# Recognition of ribosomal protein bL9 by a helical minibinder

The target, large ribosomal subunit protein bL9 from Thioalkalivibrio sulfidiphilus: MEVILLTKVENLGNLGDKVRVRDGYARNYLVPQGKAKYATAENIAEFEARRAELEKAAAEALAVAEARRAKLEALEPVTIASKSGGEGKLFGSVGTHDIAEAVTAAGVEVEKREVRMPLGPIRQTGEYDIELHLHTDVNATVKVVVVAEQ

The starting binder, 65 residues long: SESDMEVLVDKLARIAARGAREPGDERSLAEAAPLVREILEGVASEEDREEYLRLFKRKAREYWQ

Modelled complex:
């Protein structure tokens, strides 16, 4: 009989493949274990419609992340004023929370967990390129200028 | 607000829940889960995939309620 695979099955096929198997193998293993469905026209149509809907949602989420990246890349440098003890040394520091707040105030919503600071918080005035991780395959860079609070 | 990955997982969960014919219909979840796993393999780190898949299943069950 023919079945549509709901998962990769070694030596048989991949997710979404229509394959012919022995009737007992389908009825007593593949179907009860959730590894396949019978390859009826209705089941094939339902599977393909479900796949298309889920893939569309994934593509839309990627597009939203890319649109946010474009907005972030169009920002002018984001200025953060921080108290200084002199000679450009900050009294405290500028961390991921401070950057997320400043970028959000500049017009593009960003969360603290999206901000990457592998060298730790900023403790000096200056210009910094800050990486934002928006999606697995979508990163943006924002210029941040830390200045002394007068 | 939520990360773009959490927004994706929420959308996938809503889609899976719409396939349910009645509250508690695990068949809709069981049919969607392998497809969701395949999507997450393309977009999530290996470390994070199982966590996002768990979140997907939890959210899908919540939307059935």

The site followed a long target helix, where Phe47, Leu54, Ala57 and Ala58 offered nonpolar surface among charged residues such as Arg50 and Arg51. The target's Leu6, Leu15 and Lys37 lay toward one end, and its His133, His135, Thr136 and Arg113 toward the other. All structures and outcomes here were computed from predictions of the interface, not measured. Each design was compared with the reference, the best design up to that point, initially the starting binder.

## The contacts at target Lys37 and Ala57

The first design put glutamine in place of the binder's Glu31, a second-helix residue that lay against target Lys37 and formed a salt bridge with it. Predicted binding was greatly reduced. The binder could no longer be placed reliably. Glutamine keeps the shape of glutamate without its charge, so the charge probably mattered.

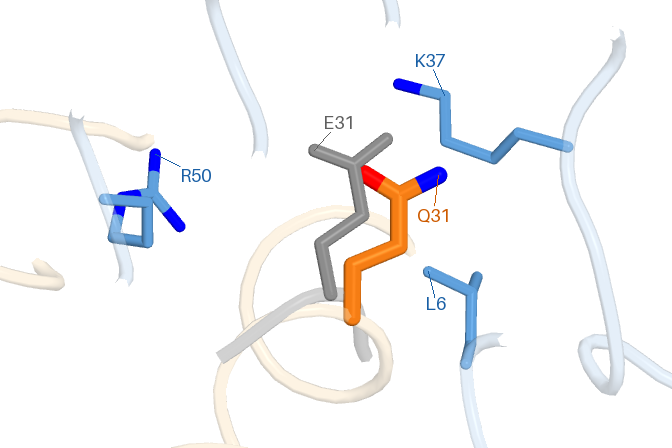
Glutamine (orange) in place of binder Glu31 (gray), overlaid on the earlier pose, with target Leu6, Lys37 and Arg50 in blue. Here and below, any dashes link polar atoms that lie close in one sampled model; the text counts only contacts that most of the models share.

Isoleucine was tried in place of Lys11, which touched target Ala57 from the binder's first helix. The modelled interaction became much weaker, and no dependable arrangement emerged. A short, branched side chain may have been a poor substitute for flexible, charged lysine near target Glu60.

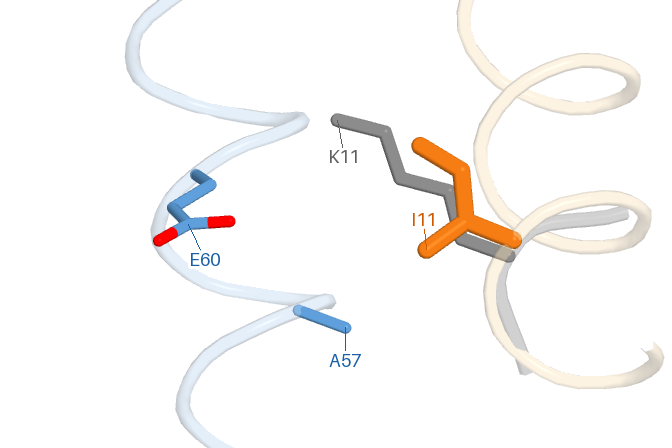
Isoleucine in place of binder Lys11, overlaid on the earlier pose beside target Ala57 and Glu60.

The next design combined alanine in place of binder Leu8, which covered target Ala57, Ala58 and Ala61, with glutamine again in place of Glu31, the partner of target Lys37. It was a far poorer predicted binder, with an uncertain position on the target. Since the glutamine change had done this alone, the effect of alanine could not be separated.

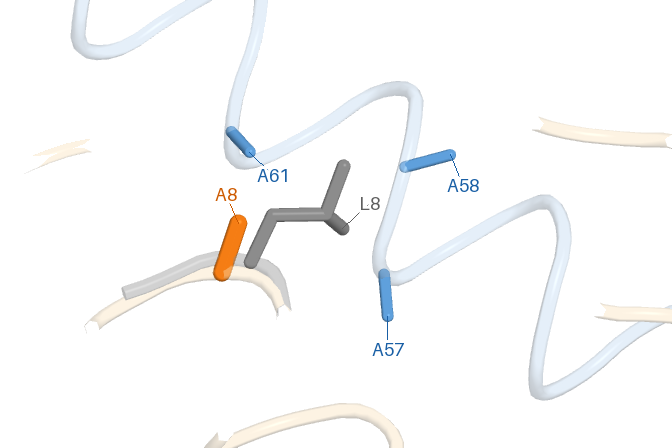
Alanine in place of binder Leu8, overlaid on the earlier pose beside target Ala57, Ala58 and Ala61.

## The target's histidine patch

Phenylalanine went in place of Ser45, a binder loop residue that only grazed target Thr136. Predicted binding improved, and this design became the reference. The ring rested on target His133, plausibly covering surface that serine could not reach. Elsewhere, binder Arg21 gained a salt bridge to target Glu46, while binder Glu6 lost one to target Arg113.

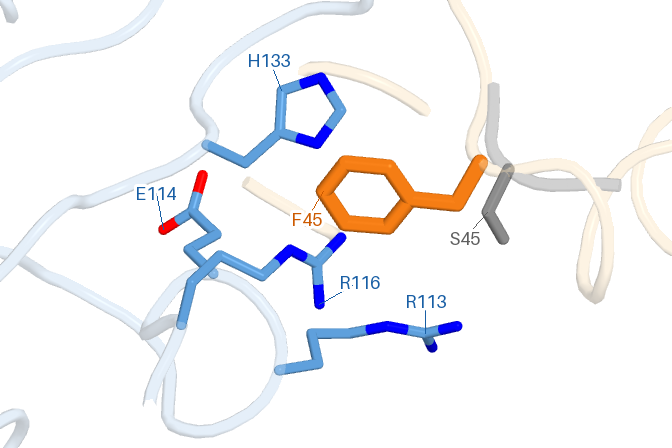
Phenylalanine in place of binder Ser45 near target Arg113, Glu114, Arg116 and His133, with the old binder overlaid on the new pose.

Nearby, glutamine was put in place of binder Val43, which leaned on target His135. The design underperformed in silico. Glutamine kept that contact and added hydrogen bonds to His135 and the backbone of target Ala58, but these perhaps failed to repay the cost of taking its amide out of water.

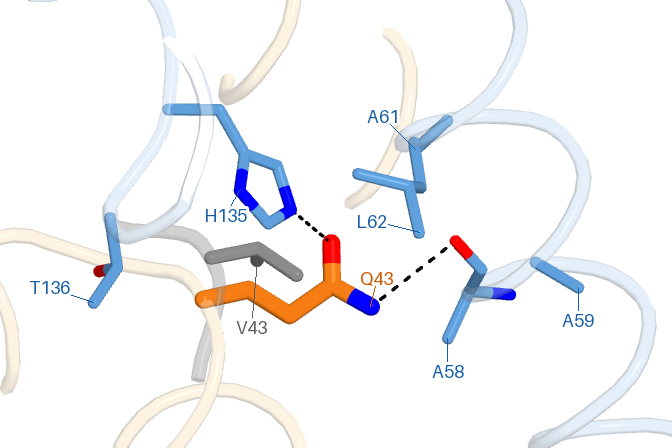
Glutamine in place of binder Val43, with target Ala58, His135 and Thr136 among its neighbours.

## Around target Leu54, and behind the binding face

One design paired glutamate in place of binder Pro23, which had no lasting target contact, with tryptophan in place of Ala32, which brushed target Arg50 and Leu54. The modelled interface improved greatly, and both changes entered the reference. Trp32 lay across Arg50 and Leu54, while Glu23 formed a salt bridge with Arg50 despite the nearby negative charge of target Glu46. Burial and charge pairing could both have helped, as neither change was tested alone.

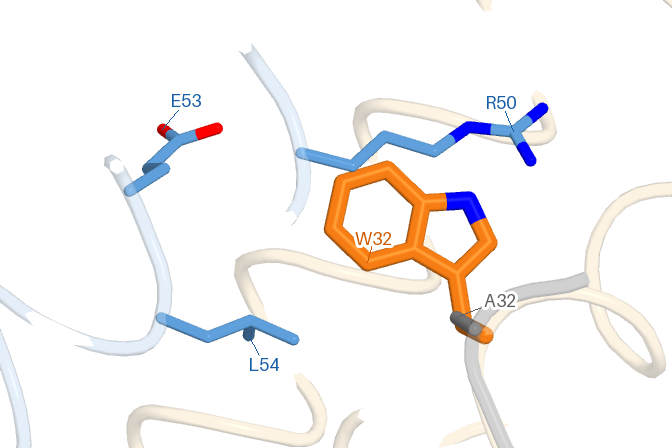
Tryptophan in place of binder Ala32, beside target Arg50, Glu53 and Leu54.

Phenylalanine was then tried in place of Leu12, which met target Leu54 from the binder's first helix. The modelled interaction got weaker. The ring reached target Ala57 as well as Leu54, but binder Pro34 and Glu38 lost touch with target Leu15, suggesting that the extra bulk shifted the binder.

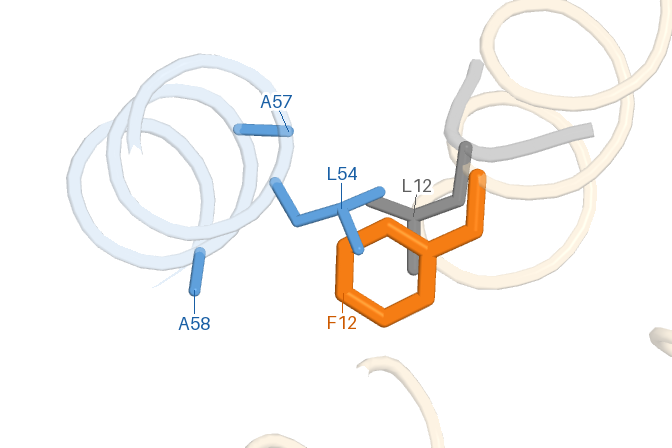
Phenylalanine in place of binder Leu12, beside target Leu54, Ala57 and Ala58.

In the binder's third helix, phenylalanine went in place of Leu53, which made no persistent contact with the target. The design outperformed the reference in silico and replaced it. Phe53 also stayed clear of the target, so the contacts did not explain the gain. An effect on the binder's own packing was possible.

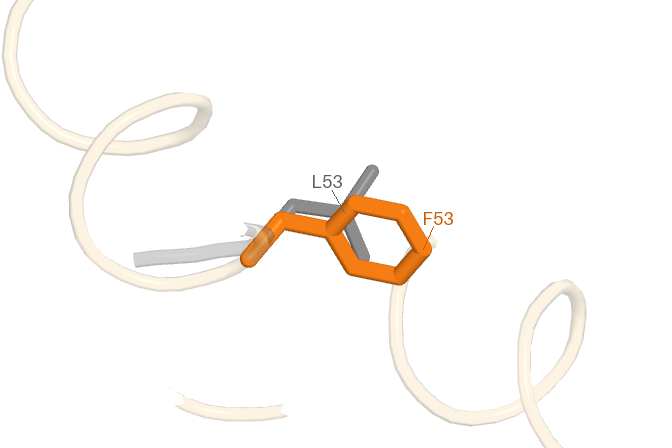
Phenylalanine in place of binder Leu53, with no target residue near enough to be shown.

## The face of the binder's second helix

Glycine was put in place of binder Glu38, which touched target Leu15 and formed a salt bridge with target Arg51. Predicted binding was reduced. Both contacts vanished with the side chain, and glycine may also have loosened the helix.

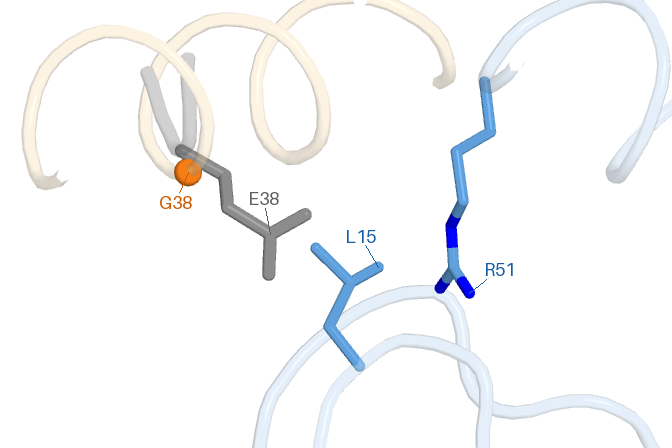
Glycine in place of binder Glu38, beside target Leu15 and Arg51.

Another design carried arginine in place of binder Glu31 and histidine in place of Glu41. By then Glu31 touched target Leu6 and paired with target Lys37 and Arg50, whereas Glu41 only skimmed target Thr136. The modelled interface deteriorated sharply. Arg31 kept only the Leu6 contact, and His41 found no stable partner. Reversing a charge beside basic residues was the likelier cause, consistent with the earlier glutamine result, though histidine could have contributed.

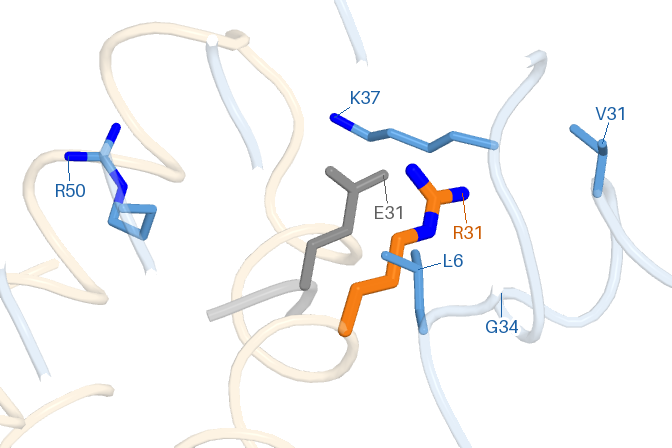
Arginine in place of binder Glu31, with target Leu6, Lys37 and Arg50 among its neighbours.

Valine went in place of binder Leu35, which nestled among target Leu15, Phe47, Arg50, Arg51 and Leu54. This was a much poorer predicted binder. Valine reached only Leu15 and Leu54, so the hollow apparently required length as well as nonpolar character.

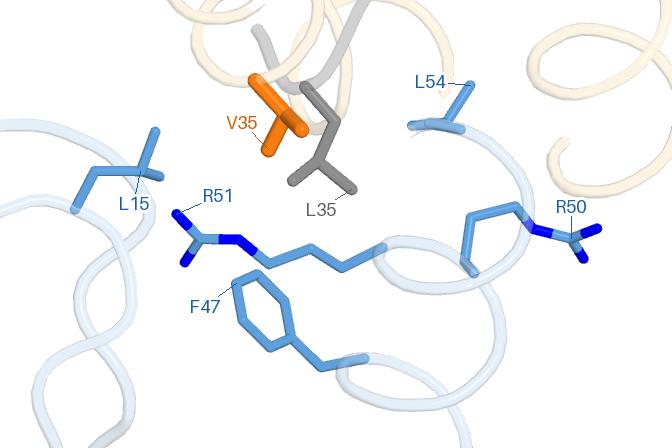
Valine in place of binder Leu35, among target Leu15, Phe47, Arg50, Arg51 and Leu54.

Phenylalanine was tried in place of binder Trp32, which covered target Arg50 and Leu54. The design underperformed in silico. The smaller ring kept both contacts and added target Phe47, but Arg50 lost its salt bridges to binder Glu23 and Glu31. Tryptophan may have held that arginine where the acids could reach it.

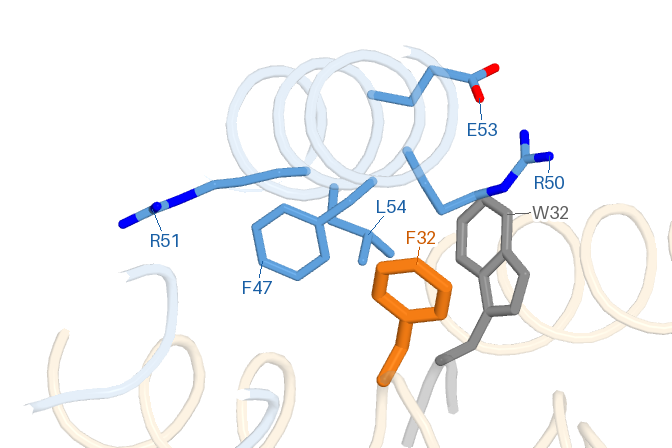
Phenylalanine in place of binder Trp32, with target Phe47, Arg50 and Leu54 among its neighbours.

Tyrosine was put in place of binder Ile39, which sat against target Leu54, Glu55 and Ala58. The modelled interaction became far weaker. Tyrosine lay on target Ala57 and Ala58 and hydrogen-bonded to their backbone, while binder Leu12 and Ile15 lost contact with target Leu54. The long ring seemed to disrupt the nonpolar cluster around that leucine.

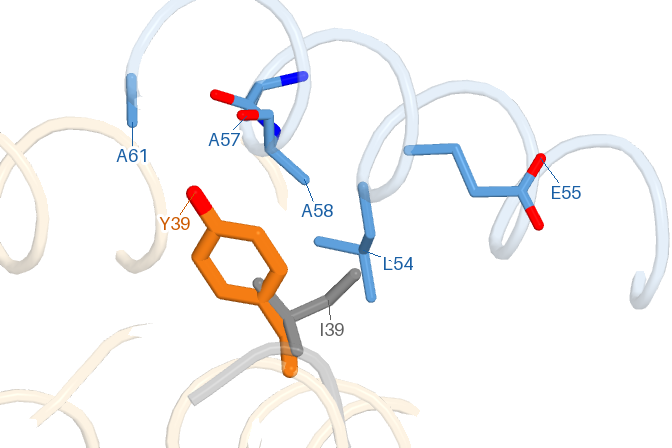
Tyrosine in place of binder Ile39, beside target Leu54, Glu55, Ala57, Ala58 and Ala61.

## The two ends of the site

Serine was restored in place of binder Phe45, which by now touched target His133, His135 and Thr136. Predicted binding fell steeply. Serine made only a glancing contact with target Arg116, supporting the inference that the ring helped by covering the histidine patch.

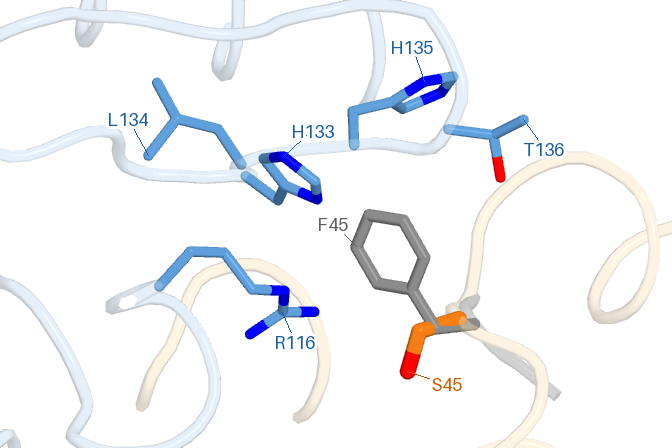
Serine in place of binder Phe45, near target Arg116, His133, Leu134, His135 and Thr136.

At the opposite end, valine went in place of binder Pro34, which fitted against target Leu6, Thr7 and Leu15. The modelled interface deteriorated greatly. Only the Leu15 contact survived, suggesting that proline's compact ring, or the backbone shape it imposed, suited these target loops.

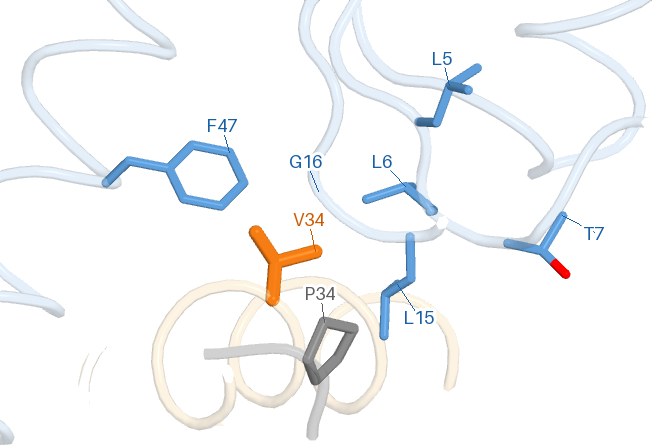
Valine in place of binder Pro34, with target Leu6, Thr7 and Leu15 among its neighbours.

## The charged rim

Asparagine was tried in place of Asp48, which formed a salt bridge from the binder's third helix to target Arg113. The modelled interaction weakened. Asparagine made a hydrogen bond instead, and binder Tyr52 lost its own bond to that arginine. A neutral amide probably held the positive side chain less well.

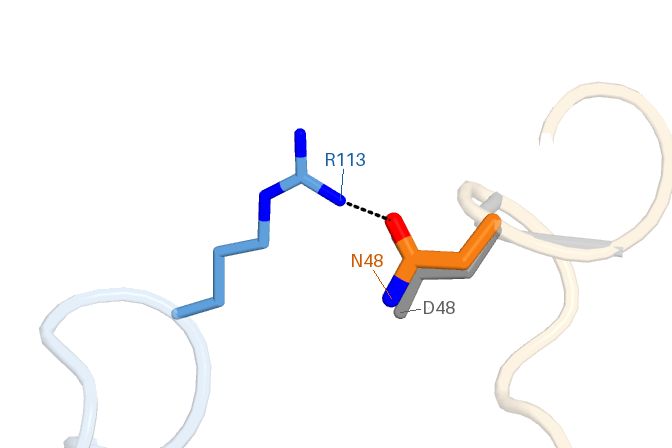
Asparagine in place of binder Asp48, beside target Arg113.

On the binder's first helix, glutamate in place of Asp4 was combined with glutamine in place of Lys11. Asp4 had paired with target Arg68, while Lys11 had touched target Ala57 and paired with target Glu60. The result was a poorer predicted binder. Glu4 kept its salt bridge and reached target Val64, but Gln11 scarcely met either former partner. Losing lysine was a plausible cause, as with isoleucine earlier, although these changes were not separated.

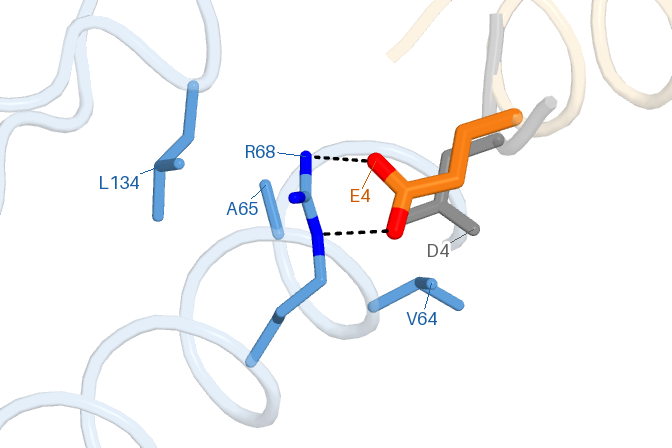
Glutamate in place of binder Asp4, near target Val64, Ala65, Arg68 and Leu134.

## The interface as a whole

The best design carried Glu23, Trp32, Phe45 and Phe53, and it far outperformed the starting binder in silico.

Its sequence: SESDMEVLVDKLARIAARGAREEGDERSLAEWAPLVREILEGVAFEEDREEYFRLFKRKAREYWQ

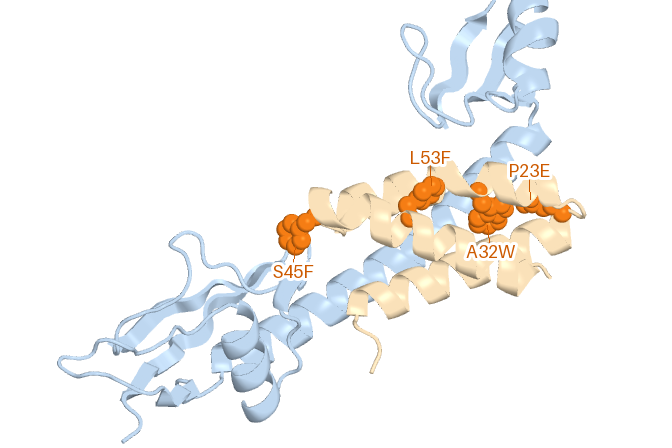
The final complex, with the target pale blue, the binder pale orange and side chains that differ from the start as orange spheres.

The predictions favored a closely fitted nonpolar face against target Leu54 and its neighbours, built from binder Leu12, Trp32, Leu35 and Ile39. At the ends they favored proline at binder position 34, against the target loops, and an aromatic ring at 45, over the histidines. Phenylalanine was also preferred at binder position 53, away from the interface.

Around that face, the models favored complementary charges: binder Glu31 for target Lys37 and Arg50, Glu38 for target Arg51, Asp48 for target Arg113, and Lys11 for target Glu60. Binder Glu23 fitted this pattern, though its own contribution remained unknown. The predictions argued against neutralizing or reversing the tested charges, shrinking the side chains at binder positions 32, 35 and 45, or putting aromatic rings at 12 and 39. At positions 39 and 43, they preferred the original nonpolar side chains even to replacements that added hydrogen bonds.